User: The site on phosphoadenosine 5'-phosphosulfate reductase mixes greasy side chains, charges of both signs and a glycine-rich loop. How does a 71-residue minibinder match such varied chemistry?

Target: MTALPATSIAAPSLDDLDALNAHLETLRADERVAWALQHGPQQAALSSSFGAQSAVTLHLLTQQRPDIPVILIDTGYLFPETYRFADALTERLSLNLQVYRPLVSRAWMEARHGRLWEQGMVGIDQYNNLRKVEPMRRALDELNVGTWFTGLRRSQSGGRAQTPIVQKRGDRYKISPIADWTDRDVWQYLQAHALPYHPLWEQGYVSIGDFHTTRRWEPGMREEDTRFFGLKRECGIHEDI

Starting binder: MKTPEELMDLFEEAESTEEAKELFKKEYRKAKKEGATEEELLDIILVLKQYFLSIGPDEDFEDFIEEFKKE

Here is the predicted structure of the unmutated complex.
């Protein structure tokens, strides 16, 4: 008879994501964060768009890892209110804010290519690669991120309905600890901790990206209809909460 | 032929990335059969690229498109 320590079932691990996700589905968001901080490869980081509901994940993560790097992609086209919101939350939560920017300034990009966001899908693709995808990839590489937290939720769109809590991305793991949260869960958390929505939320903006691609919500519109000529999300690796 | 907005709506209603890929193949082949220009066909590809970026699994996109073009 083989002598084994304790008869408990072995804890799920990163070696079996199906079993791990099944286990993490049964846990609270704070327990999912605790698990990932303990077992995920170093270093841990959180990305945030500082959008309408971003205070949830910022608070959730900093309550357990106060010095966790928080990645903000400054596209050069964010609303002034977004920059002020980032400053306010950084002050309130003592964030370790890591701002990454494209290699080319907005003025130089526009001189070279014009207004890419007005040039059809090819222009939109180039804009997103230059302003969002490259800076995020560079941030993840330079910060040596092994465990990447995001605020993605399944209820944000149909395309996110299958978002697992843990996903493998090359040598990194992407963690969506509030994947199963509804808008009501988000609201309850913000109220319980006296956390603010983005300043533009009160003016009818429900999904907030760059100022040239964001529209105010009006009655009868879906959230995804407020951005980027009806394309549902501003592109990039990074998603709003 | 669907617009980029209609294509994104279609892809975002998919329940999985595999379903989105199958919807993409259907729409791409339909558009080509209906005489879509090379620019219009590229637009369909780029909408799918944006969909993949929006849901996170961006490392599969290039491989998928490369394999699809062999068909």
């Amino acid at each position: 008879m083989t002598a084994l320590p304790a008869t408990s079932i072995a804890a799920p691990s990163l070696d079996d994501l199906d079993a791990l996700n099944a286990h993490l589905e049964t846990l609270r968001a704070d327990e999912r964060v605790a698990w990932a901080l303990q077992h995920g490869p170093q270093q841990a980081a959180l990305s945030s768009s500082f959008g309408a509901q971003s205070a949830v994940t910022l608070h959730l993560l900093t309550q357990q890892r106060p010095d966790i790097p928080v990645i903000l992609i400054d596209t050069g086209y964010l609303f002034p209110e977004t920059y002020r919101f980032a400053d306010a939350l950084t002050e309130r939560l003592s964030l370790n804010l890591q701002v990454y920017r494209p290699l080319v300034s907005r003025a130089w990009m526009e001189a070279r290519h014009g207004r890419l966001w007005e040039q059809g899908m090819v222009g939109i693709d180039q804009y997103n690669n230059l302003r969002k995808v490259e800076p995020m990839r560079r941030a993840l590489d330079e910060l040596n991120v092994g465990t990447w937290f995001t605020g993605l939720r399944r209820s944000q769109s149909g395309g996110r309905a299958q978002t697992p809590i843990v996903q493998k991305r090359g040598d990194r793991y992407k963690i969506s600890p509030i994947a199963d949260w509804t808008d009501r869960d988000v609201w309850q958390y913000l109220q319980a901790h006296a956390l603010p929505y983005h300043p533009l939320w009160e003016q009818g903006y429900v999904s907030i990206g760059d100022f040239h691609t964001t529209r105010r919500w009006e009655p009868g519109m879906r959230e995804e209809d407020t951005r980027f000529f009806g394309l549902k999300r501003e592109c990039g690796i990074h998603e709003d909460i | 032929m669907k617009t980029p907005e209609e294509l994104m709506d279609l892809f975002e209603e998919a329940e999985s990335t595999e379903e989105a890929k199958e919807l993409f193949k259907k729409e791409y082949r339909k558009a080509k059969k209906e005489g879509a220009t090379e620019e219009e066909l590229l637009d369909i590809i780029l909408v799918l690229k944006q969909y993949f970026l929006s849901i996170g699994p961006d490392e599969d996109f290039e491989d998928f498109i490369e394999e699809f073009k062999k068909e």

Model: It has to cover nonpolar surface while finding partners for the polar groups it takes out of water. All structures and binding changes here come from a computational model, and none is measured. Each trial mutates the reference, meaning the best binder so far, and is compared with it.

User: Trial 1 changes E to G at position 12 and I to L at position 55. Is binding preserved?

Model: No, predicted binding is reduced. In the starting binder, E12 on helix 1 rests against target K232, and I55 on helix 3 against target G159. The variant has no reliable pose. Glycine may loosen the helix, or leucine may fit the target's loop less well.

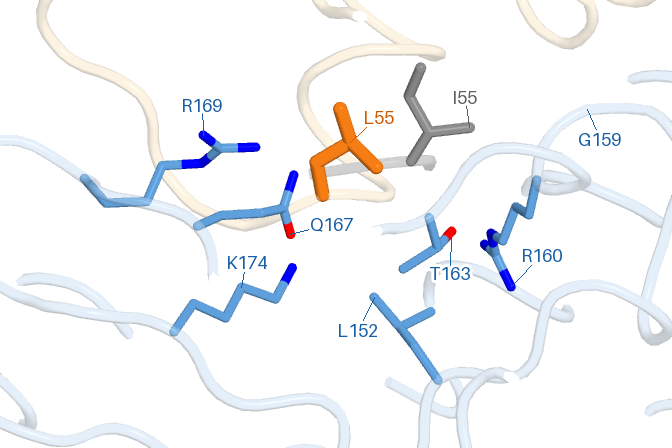
I to L at position 55 near target G159, R160 and T163, with the old side chain gray, the new one orange and target residues blue. Dashes in these pictures mark polar contacts in a single prediction; the text counts only contacts that most of the models share.

User: Which way does affinity move in trial 2, with S to E at position 54 and P to K at position 57?

Model: Sharply upward, in the prediction. Both old residues only graze the target. Now E54 makes a backbone hydrogen bond to target R160, while K57 hydrogen bonds to target T163 and the G159 backbone. The pose shifts: binder T17 meets target G159, L53 meets target N128, and D60 forms a salt bridge with target R169, while E12 leaves target K232. Better engagement of the target's loop probably helps, though neither mutation is isolated. Both carry forward in the new reference.

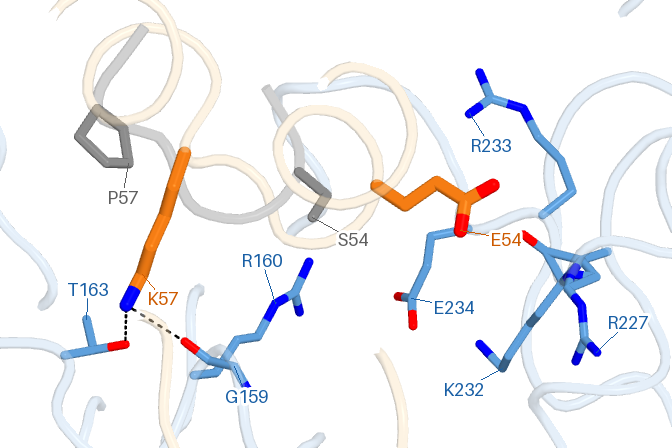
S to E at position 54 and P to K at position 57, with target G159, R160 and T163.

User: True or false: trial 3, Y to T at position 51 and G to D at position 56, weakens binding.

Model: True, it is predicted to be far weaker. Binder G56 makes a backbone hydrogen bond to target K174, whereas D56 pairs with target R169, and T51 loses tyrosine's faint touch on target G159. The shifted pose adds other salt bridges but pulls binder T17 and I55 off G159, so new charge pairs seem a poor trade for that fit.

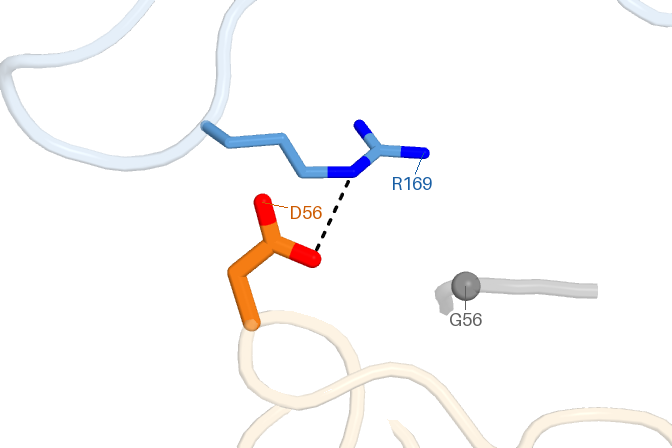
G to D at position 56 beside target R169, with the old binder laid onto the new pose.

User: Describe the change in affinity in trial 4, E to F at position 12 and L to R at position 46.

Model: Predicted affinity falls steeply, and no dependable pose emerges. Binder E12 has no stable contact in the reference, but L46 nestles against target M121, V122 and D125. A charge on that partly greasy patch is a plausible cause, although F12 may contribute.

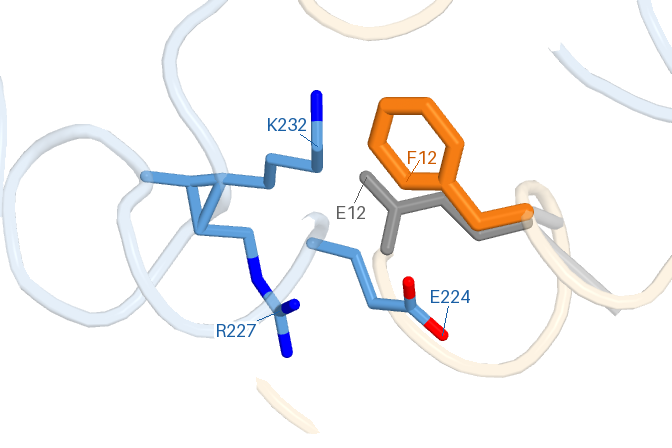
E to F at position 12, overlaid on the reference pose near target E224, R227 and K232.

User: Does trial 5, P to D at position 4 and E to Q at position 5, improve affinity?

Model: No, computed affinity is about steady. Binder D4 lies against target M121 as proline does, and Q5 swaps a glancing contact with target G230 for a hydrogen bond to target R216 in a shifted pose. The start of helix 1 appears to tolerate this pair, and the reference stays.

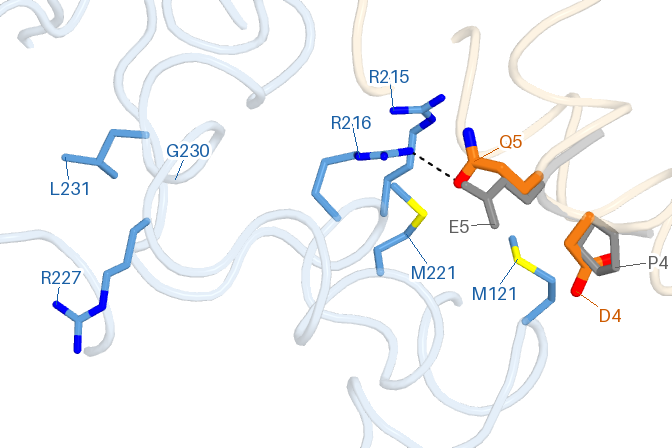
P to D at position 4 and E to Q at position 5, with target M121, R216 and G230.

User: What is trial 6, E to T at position 5 and E to Q at position 54, likely to do to binding?

Model: It is expected to diminish it greatly, leaving the pose uncertain. Binder E5 hardly reaches the target, and E54 makes a backbone hydrogen bond to target R160 that glutamine could also make. Losing two negative charges near a basic surface may matter, but the contacts don't settle it.

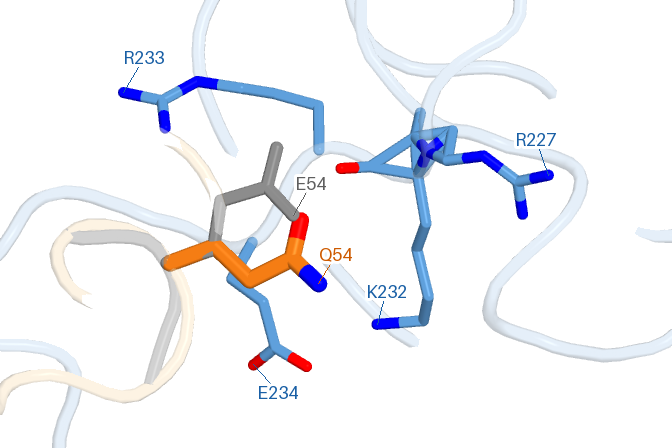
E to Q at position 54, overlaid on the reference pose near target R227, K232 and R233.

User: Is binding preserved in trial 7, with K to T at position 49 and I to L at position 55?

Model: No, modelled binding is greatly reduced, with no trustworthy pose. Binder K49 forms a salt bridge with target D125, which short, neutral threonine cannot replace. I55 fits against target G159 and R160, and leucine branches differently. Either mutation could be responsible.

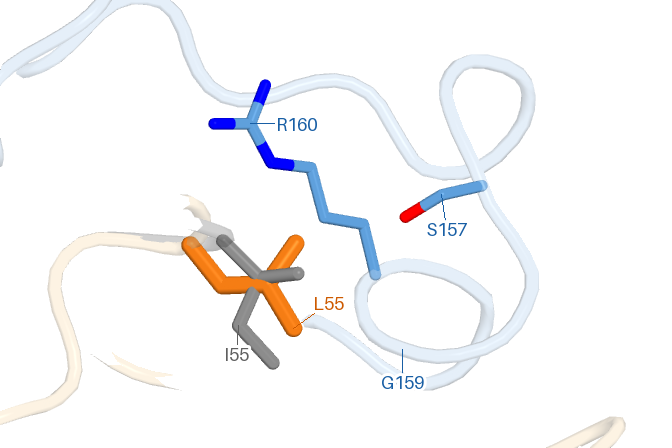
I to L at position 55, overlaid on the reference pose near target S157, G159 and R160.

User: Trial 8 changes E to L at position 13 and K to R at position 49. Which direction does affinity move?

Model: Far downward, by prediction. Binder position 13 has no stable contact either way. R49 keeps the salt bridge to target D125 and adds a hydrogen bond to target N129, but packs less closely on D125 as the pose shifts. These contacts don't explain so large a loss.

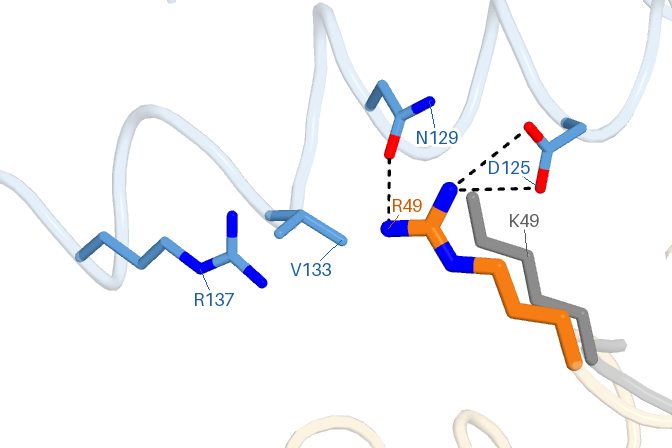
K to R at position 49, with target D125 and N129.

User: True or false: trial 9, V to N at position 47 and D to G at position 63, makes a weaker binder.

Model: True, much weaker in the model, which cannot place it reliably. In the reference, V47 touches target M121 and D63 pairs with target R169. Asparagine is a polar neighbor for methionine, while glycine removes a charge and may destabilize helix 4, so both could hurt.

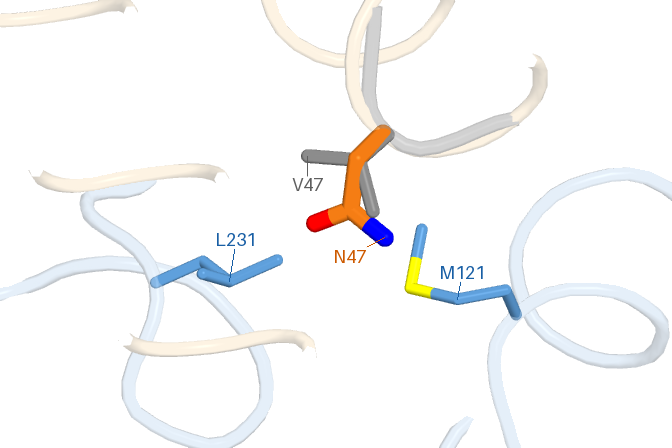
V to N at position 47, overlaid on the reference pose near target M121 and L231.

User: Describe the effect of trial 10, E to W at position 12 and D to S at position 63.

Model: Predicted affinity falls. Binder W12 gains a contact with target S157, while S63 gives up the salt bridge to target R169. The added bulk apparently fails to make up for the lost charge pair.

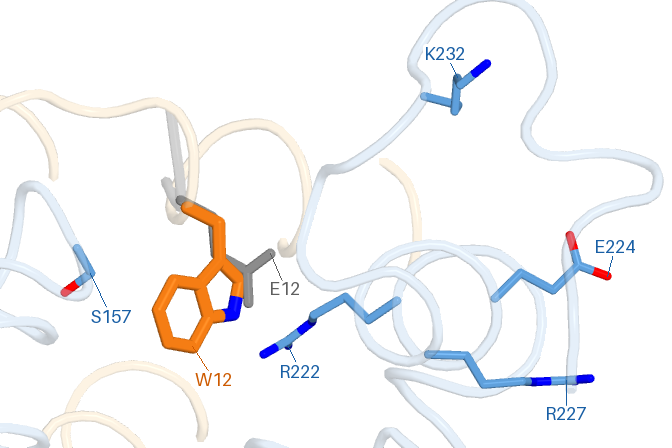
E to W at position 12, with target S157, R227 and K232.

User: Does affinity improve in trial 11, with E to N at position 15 and K to M at position 49?

Model: No, computed affinity drops a long way, and the pose is unresolved. Binder E15 only skims target G158 and A161. Methionine has much of K49's reach but no charge for target D125, which suggests that length alone is insufficient, though N15 may share the blame.

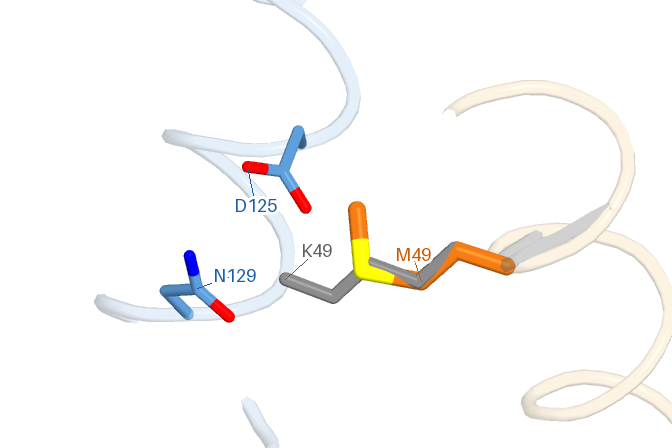
K to M at position 49, overlaid on the reference pose near target D125 and N129.

User: What's trial 12, E to Q at position 15 and L to R at position 46, likely to do?

Model: Severely diminish binding, the model predicts, again without a credible pose. The mutation at binder position 15 is mild and peripheral. R46 now appears in two large losses with different companions, strengthening the inference that target M121 and V122 prefer a nonpolar neighbor.

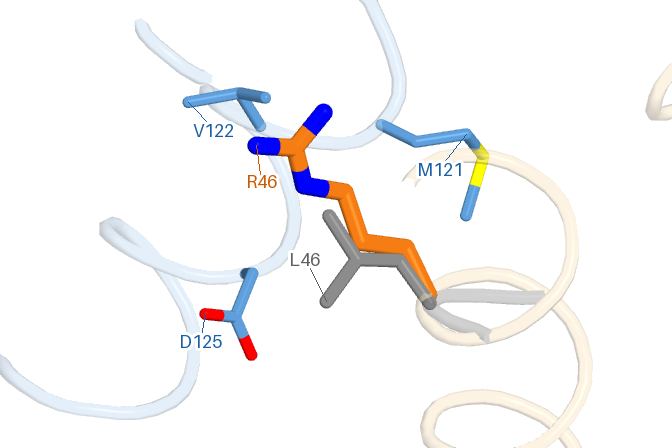
L to R at position 46, overlaid on the reference pose near target M121, V122 and D125.

User: Is binding preserved in trial 13, with E to G at position 12 and K to M at position 57?

Model: Preserved and improved, according to the prediction. Binder position 12 has no lasting contact before or after. M57 trades lysine's hydrogen bonds for packing against target R160 and T163. A flexible, neutral chain may sit more comfortably beside arginine than another positive charge, though G12's part isn't separated. Both mutations enter the reference.

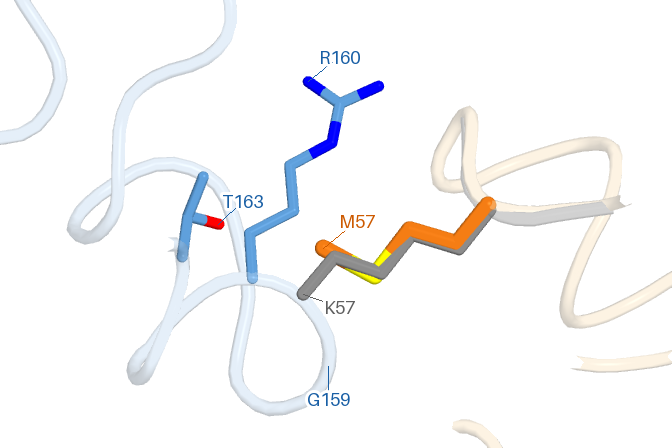
K to M at position 57, with target G159, R160 and T163.

User: Where does affinity go in trial 14, with K to R at position 49 and L to V at position 53?

Model: Steeply downward, as modelled. Binder R49 holds target D125 and again reaches target N129. L53 leans on target N128, whereas the shorter V53 scarcely reaches it, and valine also suits helices less well. Still, both R49 variants fare badly, so arginine may contribute.

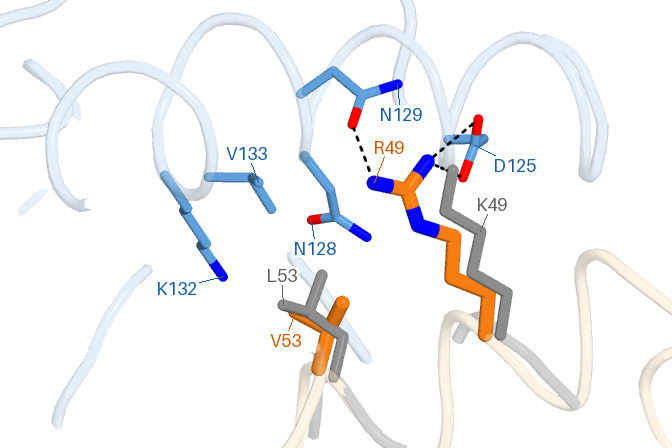
K to R at position 49 and L to V at position 53, with target D125, N128 and N129.

User: True or false: trial 15, V to A at position 47 and M to A at position 57, weakens binding.

Model: True, predicted binding weakens. Binder A47 only brushes target M121, A57 loses methionine's hold on target R160 and T163, and the pose shifts. Alanine is probably too small at one or both positions.

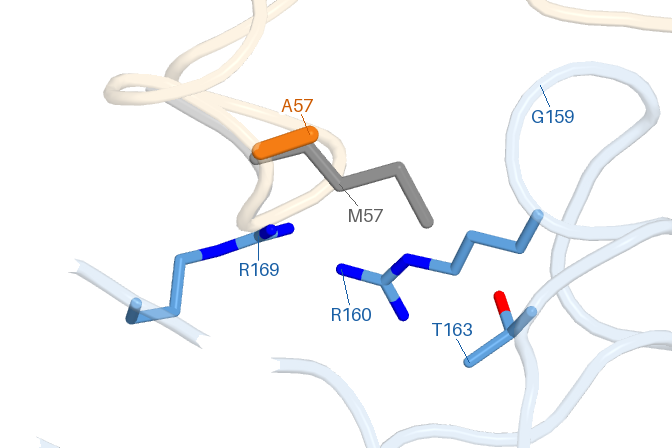
M to A at position 57, with target R160, T163 and R169.

User: Describe what follows in trial 16 from A to T at position 14 and Q to S at position 50.

Model: Predicted affinity holds roughly steady. Binder position 14 grazes target G158 and G159 either way. S50 loses glutamine's hydrogen bond to target N128, but binder Y51 gains one to the target G159 backbone and L53 meets target V133, perhaps compensating. The reference is unchanged.

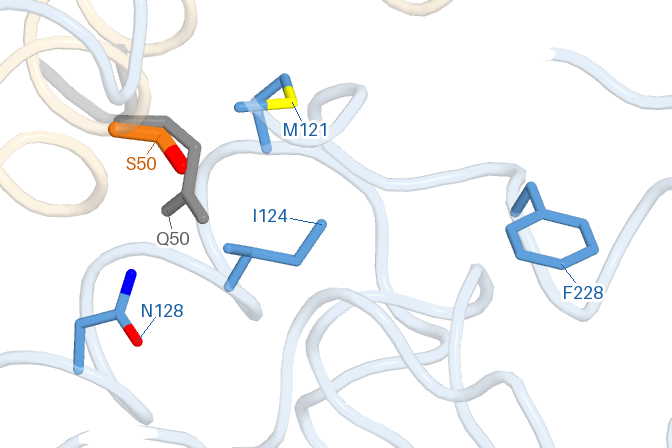
Q to S at position 50, with target M121, I124 and N128.

User: Does trial 17, E to K at position 5 and L to F at position 48, improve affinity?

Model: No, modelled affinity drops heavily. Neither position has a stable target contact before or after, so the effect looks indirect, perhaps through altered charge or crowding within the binder. The pose shifts and new backbone hydrogen bonds form, but binder T17 and I55 leave target G159, and I55 loses its bond to target R160.

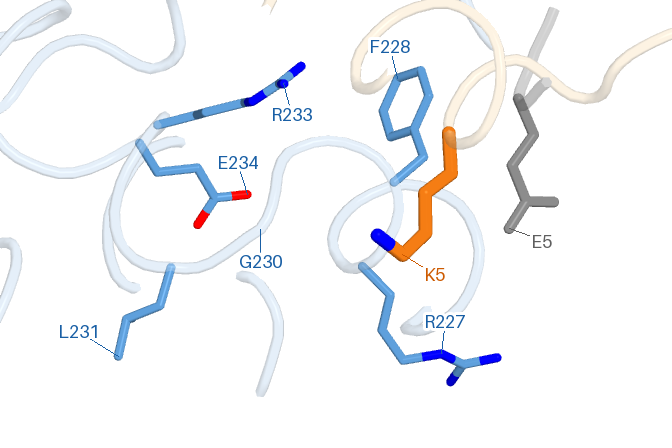
E to K at position 5, with target R227, G230 and R233.

User: What is trial 18, E to R at position 15 and S to T at position 16, likely to do to binding?

Model: It is expected to diminish it greatly. Both old residues touch the target only lightly, as does T16, but R15 presses its positive charge close to target R160. Repulsion may drive the shift in pose, which again separates binder T17 and I55 from target G159, even as binder D58 gains a salt bridge with target R169.

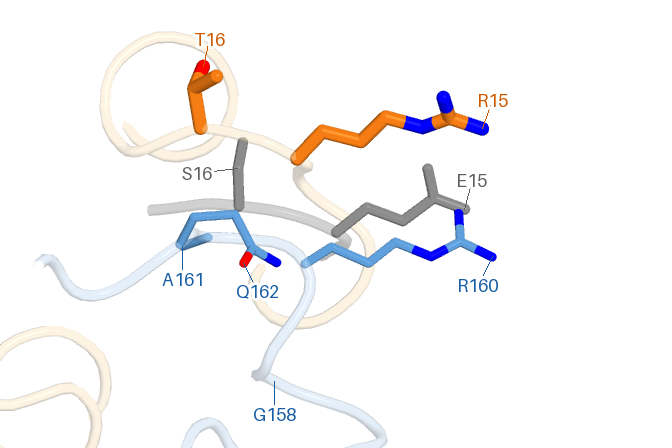
E to R at position 15 and S to T at position 16, with target G158, R160 and A161.

User: Which design ranks best overall?

Model: The one from trial 13, with a confidently modelled interface and far better predicted binding than the start. It carries E to G at position 12, S to E at position 54 and P to M at position 57.

Its sequence: MKTPEELMDLFGEAESTEEAKELFKKEYRKAKKEGATEEELLDIILVLKQYFLEIGMDEDFEDFIEEFKKE

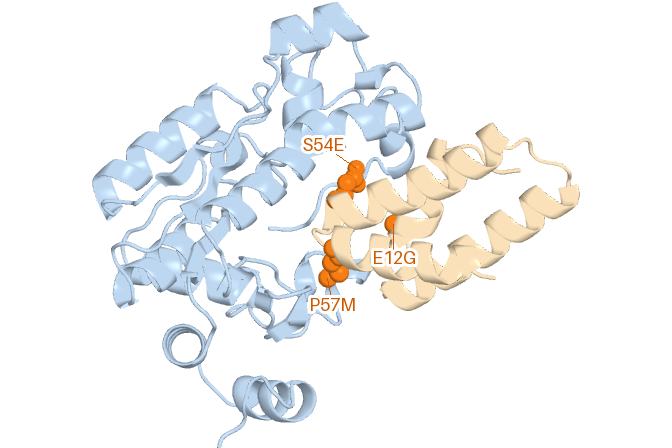
The final complex, with the target pale blue, the binder pale orange and side chains that differ from the start as orange spheres.

User: What does this target want from a binder?

Model: The predictions favor a helix 3 with nonpolar L46 and V47 against target M121, lysine at position 49 for target D125, and leucine's reach at position 53 for target N128. Position 50 appears more forgiving. At the target's loop, they favor binder T17 and I55 against G159 and a long, neutral M57 beside R160 and T163. They also favor glutamate at position 54, glycine at 56 with its backbone bond to target K174, and acidic helix 4 residues, such as D60 and D63, near target R169.

Because the mutations come in pairs, these individual preferences are inferences. On that footing, the predictions argue against charged or polar residues at binder positions 46 and 47, replacing K49 even with arginine, leucine at 55, shorter side chains at 53 and 57, and positive charge at 15 beside target R160.